# Substitutions in a minibinder against a ClpS core domain

The target, a ClpS core domain-containing adaptor protein from the Patescibacteria group, posed a problem of mixed chemistry. Its helical face set hydrophobic side chains among histidines and charged groups, beside a polar strand. A binder had to cover the greasy parts without stranding the polar ones.

Target sequence: MPSAPVTTIHVKTKKTSHDTNGKNSKVVLYNCNCHTFDSVITQLMYATGCTYEAGNRFAHIIHLNGKSTVYTGAQEKCDDVADKLAEIGLIVRITS

Starting binder, 71 residues: KSRKEKIEEIAEYLVEHPEAMEEVFNKLQGSDELSDLLFQATYKSKIKLLKKNGAEDGVEEYENMLKMFNQ

In silico complex, binder last:
Amino acid sequence: MPSAPVTTIHVKTKKTSHDTNGKNSKVVLYNCNCHTFDSVITQLMYATGCTYEAGNRFAHIIHLNGKSTVYTGAQEKCDDVADKLAEIGLIVRITS
Amino acid sequence: KSRKEKIEEIAEYLVEHPEAMEEVFNKLQGSDELSDLLFQATYKSKIKLLKKNGAEDGVEEYENMLKMFNQ
């Protein structure tokens, strides 16, 4: 009985892979005082494939709001994005 | 209202309702110019609010962010 709680909002559910019916997962990046603005932007481009301009907007939103959704998509892709963001110690969660 | 006045009104709203930032800026993804103008206005409104409330501890950080914009 696997019950590895993640820091996500919710527990095990009956999971249907490829829930593309408007039920994508989201990668949420949180503000930290651990990285420069440029390093966050660079990591966002690497992890999500976004443009520099999009990464810059995410970084400003995170700075002003405390967090931002930086990727929305299938759970498997969100896992990959979150892993890449975490490689440099960014604080990241996946939500639904 | 002029474009500048609309941007300033939105920025004042965002300072008081930061949970709306993602939605607002997502709608501006097609215009880097408008996004930059709104970010600048939002930082300015945040500074104004902090000074008005006597909470000057955070002002320098936001003033430094304004210096990073084109100009």

All structures and outcomes here came from computation, and no affinity was measured. Each variant was compared with its parent, the best design up to that point.

## F25L

F25, in the binder's second helix, rested against target I61. Leucine there ranked worse, and the parent stayed. L25 still reached I61, so the aromatic ring probably offered a broader surface for packing.

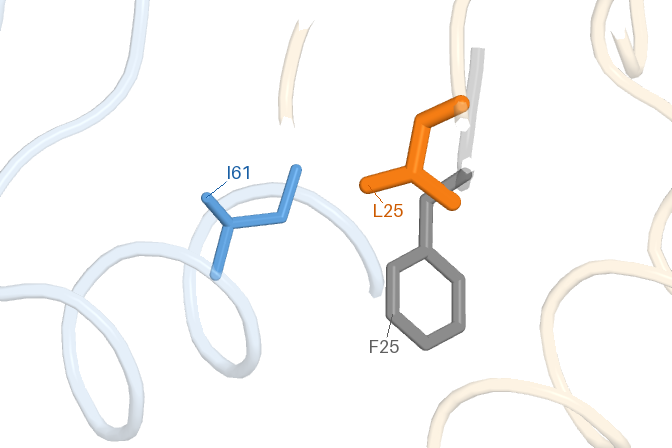
F25L beside target I61, with the old side chain gray, the new one orange and target residues blue. Throughout, dashed lines are the polar contacts of just the one model drawn; the text goes by what most predictions agree on, which may be fewer bonds.

## F25V

Valine next replaced the same ring over target I61. This too was a poorer predicted binder. V25 touched target N65 instead, and binder M21 lost target L64 and N65. Both results suggested that smaller aliphatic groups filled this space less well.

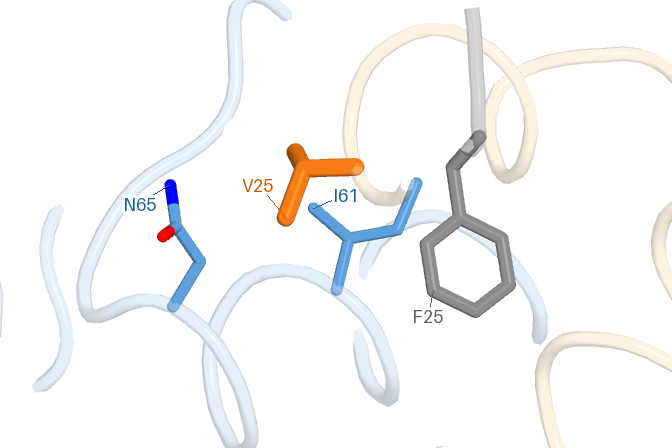
F25V with target I61 and N65, the old binder overlaid on the new pose.

## Y43K

Y43, in the binder's third helix, hydrogen-bonded to target H60 and packed against H60, H63 and L64. Predicted affinity was far lower with lysine. No reliable binding arrangement emerged, plausibly because a flexible cation could not replace a ring offering both flat surface and a hydroxyl.

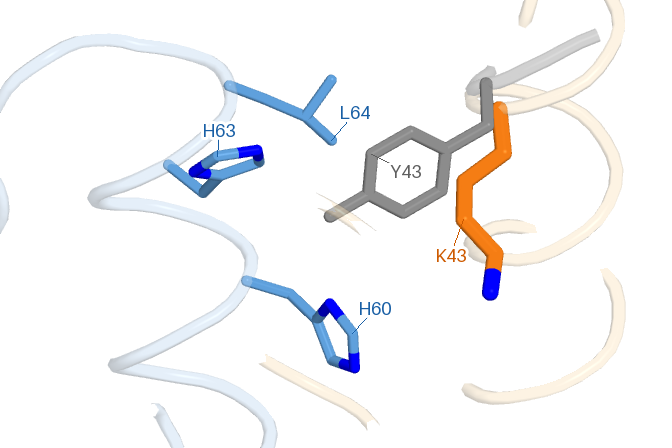
Y43K overlaid on the parent's pose, with target H60, H63 and L64.

## E61Y and M68L

In the binder's fourth helix, E61 hydrogen-bonded to and lay against target H63, while M68 touched target F37. The pair ranked better and became the parent. Y61 kept both interactions with H63 and added hydrogen bonds to target N31 and N33, while L68 retained F37. Tyrosine's reach may have helped, but neither substitution was tested alone.

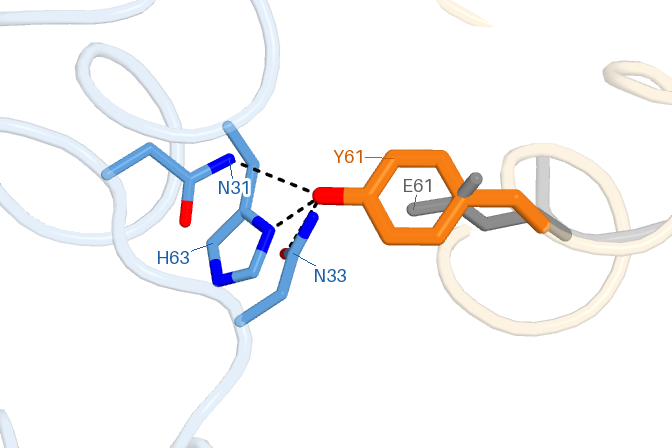
E61Y with target N31, N33 and H63.

## A55V

A55 sat in a binder loop without steady target contact. Valine brought a large predicted loss. It made no steady contact either, yet the pose shifted, and binder P18 and M21 left target N65. The branched side chain may have disturbed the binder's own packing.

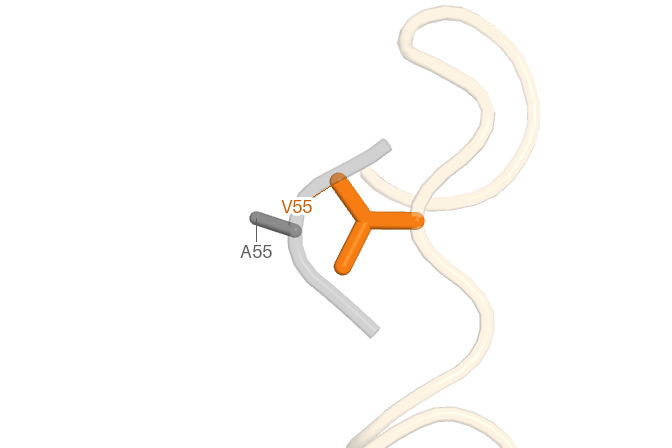
A55V, with no target residue near enough to draw.

## M21L, F39Y and Y43R

Binder M21 touched target L64 and N65, F39 spanned target R57, H60, I61 and L64, and Y43 engaged H60 and L64. The variant ranked far worse and was dropped. Its placement was uncertain. Arginine may have repeated lysine's problem at position 43, although three simultaneous changes obscured the cause.

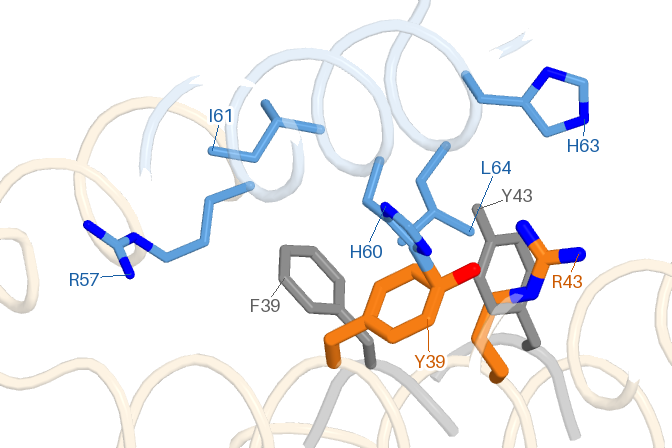
F39Y and Y43R with target R57, H60, I61, H63 and L64.

## E22D

Binder E22, in the second helix, lay against target S68 and hydrogen-bonded to it and to the T69 backbone. Aspartate was predicted to be neutral, so the parent stood. D22 preserved these contacts, suggesting that either carboxylate could reach the strand.

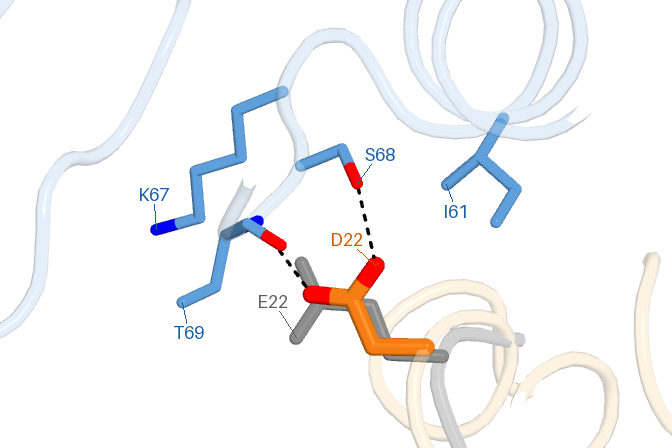
E22D with target I61, K67, S68 and T69.

## F39M and Y61Q

Binder F39 covered target R57, H60, I61 and L64, while Y61 bonded to target N31, N33 and H63. Replacing both was predicted to be deleterious. M39 kept only H60, and Q61 merely grazed H63. Losing either ring could have explained the result.

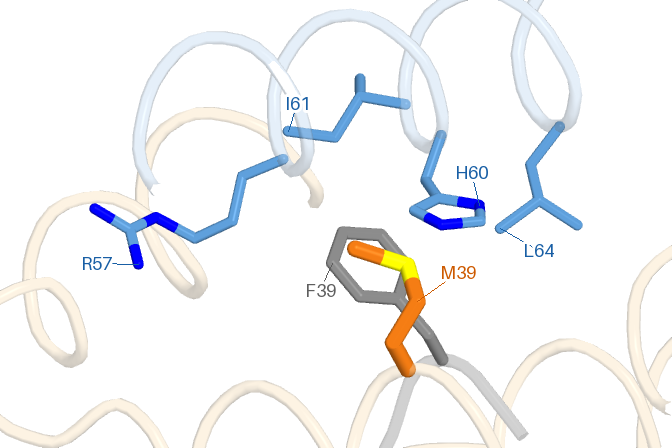
F39M with target R57, H60, I61 and L64.

## Q29Y and L68K

Q29, in the binder's second helix, brushed target R57, and L68 leaned on target F37. This variant ranked worse. Both replacements kept those contacts, leaving no clear explanation, though a charged lysine may have suited the hydrophobic F37 poorly.

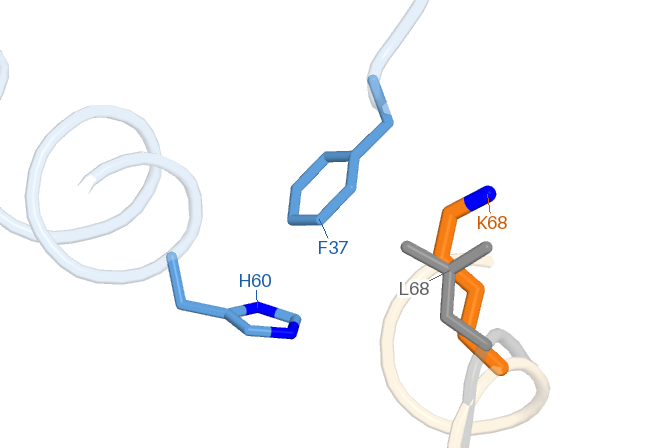
L68K with target F37 and H60.

## P18H, F39Q and Y62S

Binder P18 touched target N65, F39 covered the patch around target I61, and Y62 skimmed target H63 and L64. Predicted affinity fell sharply. The model could not place this binder with confidence, perhaps because two aromatic rings had given way to polar groups.

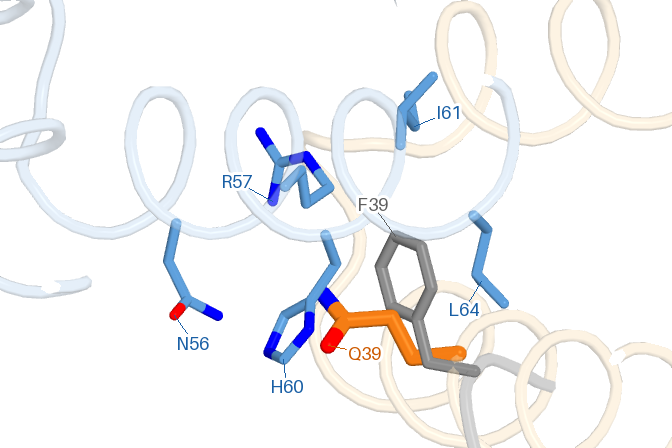
F39Q overlaid on the parent's pose, with target N56, R57, H60, I61 and L64.

## E19L and F39D

E19, in the binder's second helix, only grazed target N65, whereas F39 packed across target R57, H60, I61 and L64. The result was a much poorer predicted binder, with no dependable pose. Despite the positive R57 nearby, burying aspartate against hydrophobic residues was probably costly.

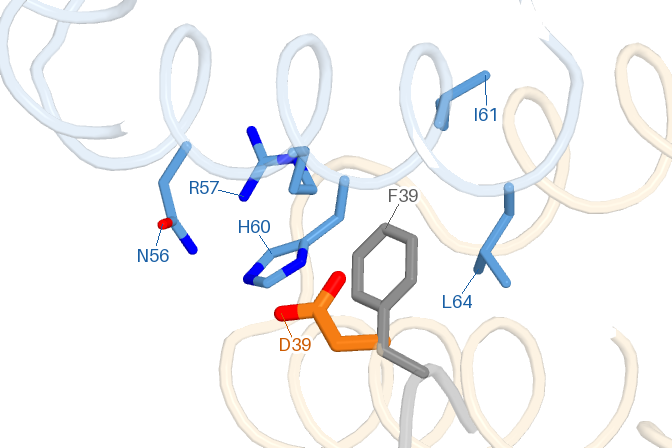
F39D overlaid on the parent's pose, with target N56, R57, H60, I61 and L64.

## E22D, S31D and S35A

Binder E22 bonded to target S68 and T69, loop residue S31 had no steady partner, and S35, in the third helix, brushed target R57. Together the substitutions gave a predicted gain and were carried forward. Their contacts were unchanged, but binder D32 now packed against target E53. Since E22D alone had been neutral, the other two probably mattered, perhaps by stabilizing the start of the third helix.

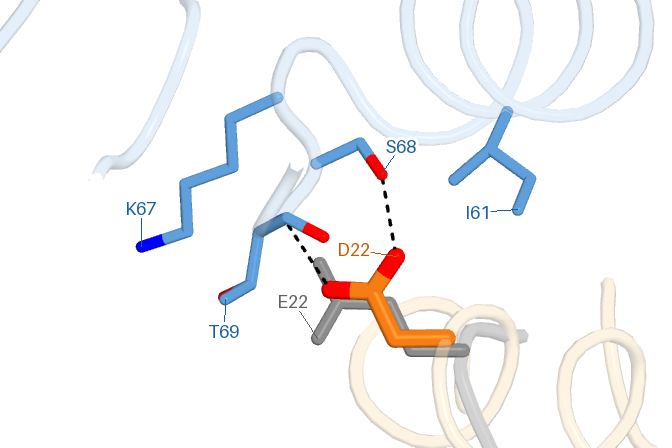
E22D with target I61, K67, S68 and T69.

## P18Q, D22A and T42M

Binder P18 touched target N65, D22 bonded to the target strand, and T42, in the third helix, met target L64. The variant ranked far below its parent. Q18 and M42 kept their partners, but A22 had none. Losing the carboxylate's hydrogen bonds was a likely, though not isolated, cause.

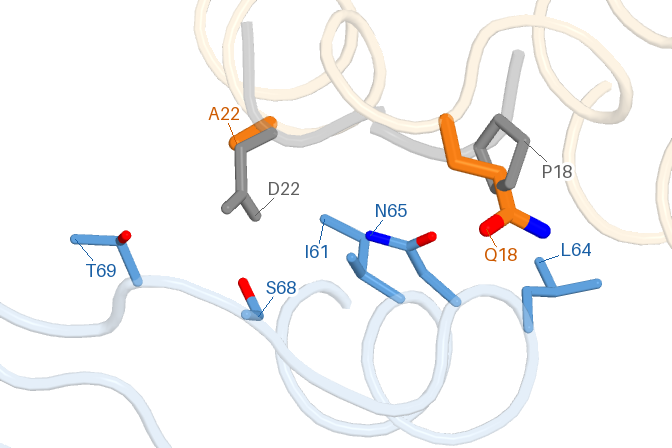
D22A and P18Q with target I61, L64, N65, S68 and T69.

## F39E, Y62H and M65H

Binder F39 lay over the target's I61 patch, Y62 touched target L64, and M65 contacted target F37 and H63. The combination was predicted to be strongly deleterious. No convincing complex formed in the model, possibly because all three positions became more polar beside hydrophobic target residues.

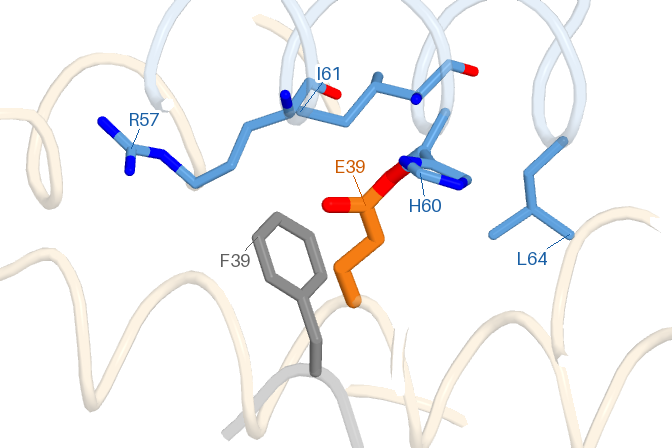
F39E with target R57, H60, I61 and L64.

## Q40T

Q40, in the binder's third helix, had no steady target contact. Threonine ranked far better, giving a new parent. T40 also lacked a partner, but binder D22 engaged target T69 more fully and F25 reached target R57, while M21 and F39 lost target L64. The effect seemed indirect, and the contacts did not explain its size.

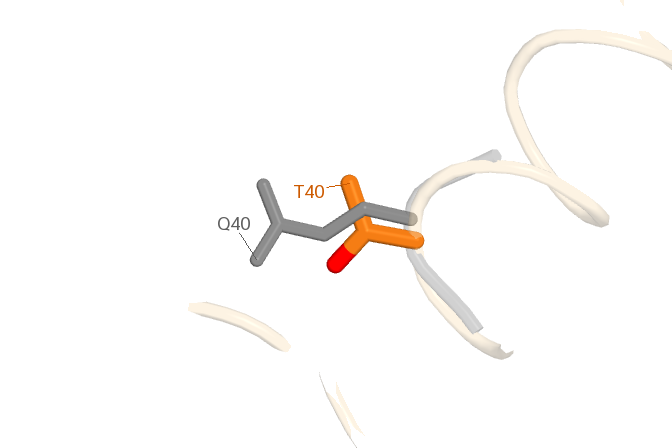
Q40T, the old binder overlaid on the new pose, with no target residue near enough to draw.

## F39I and F69S

Binder F39 now packed against target R57, H60 and I61. F69, in the fourth helix, touched target N56, R57 and H60 and made a backbone hydrogen bond to N56. Predicted affinity was much lower. I39 kept its partners, but S69 retained only H60, the pose shifted, and binder D22 left target S68. The two rings may have helped hold the binder in register.

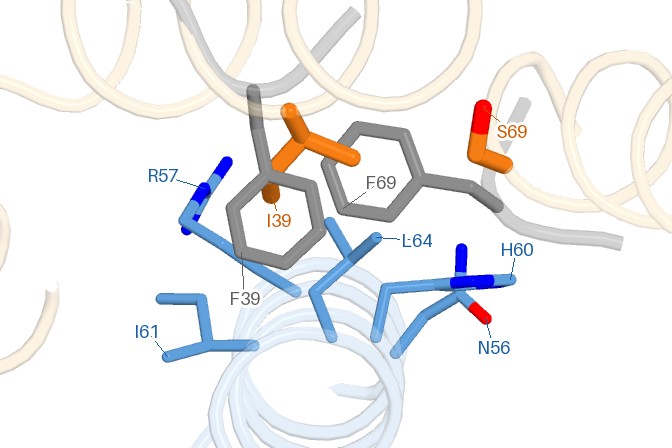
F39I and F69S with target N56, R57, H60, I61 and L64, the old binder overlaid on the new pose.

## D36E, F39M and Q71N

D36, in the binder's third helix, touched target E53 and formed a salt bridge with target R57. F39 covered R57, H60 and I61, and terminal Q71 grazed target Y52. This variant showed a large predicted loss. E36 kept the bridge but lost E53, M39 kept its partners, and N71 had none. Binder D22 and N26 lost hydrogen bonds to the target strand, hinting that altered packing affected distant contacts.

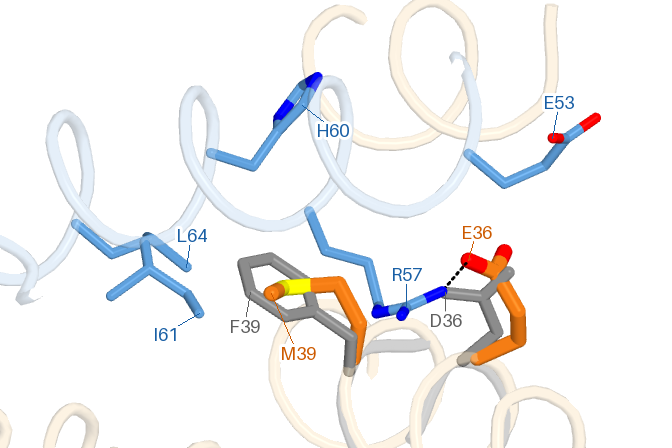
F39M and D36E with target E53, R57, H60, I61 and L64, the old binder overlaid on the new pose.

## The final design

The best design carried E22D, S31D, S35A, Q40T, E61Y and M68L. It ranked far better than the start, with a confidently predicted interface.

Final sequence: KSRKEKIEEIAEYLVEHPEAMDEVFNKLQGDDELADLLFTATYKSKIKLLKKNGAEDGVEYYENMLKLFNQ

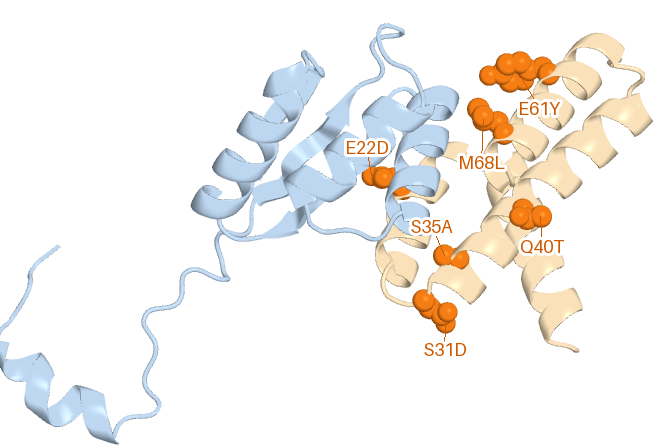
The final complex, with the target pale blue, the binder pale orange and side chains differing from the start as orange spheres.

## What this target wanted from a binder

The predictions favored aromatic binder residues over the target helix: F25 against R57 and I61, Y43 bonded to H60, and F39 and F69 across R57 and H60. Every variant replacing F39 ranked worse, although each carried other substitutions. The favored designs also placed binder Y61 and M65 at target H63, and hydrophobic L68 at target F37.

Polar contacts completed the modelled interface. A carboxylate at binder position 22 met target S68 and T69, while binder D32 and D36 paired with target R57. Threonine was favored at binder position 40, despite making no steady contact.

The predictions argued against smaller aliphatic groups at binder position 25, lysine at 43 and valine at 55. With less certainty, they also disfavored polar or charged groups at 39, alanine at 22, lysine at 68 and serine at 69.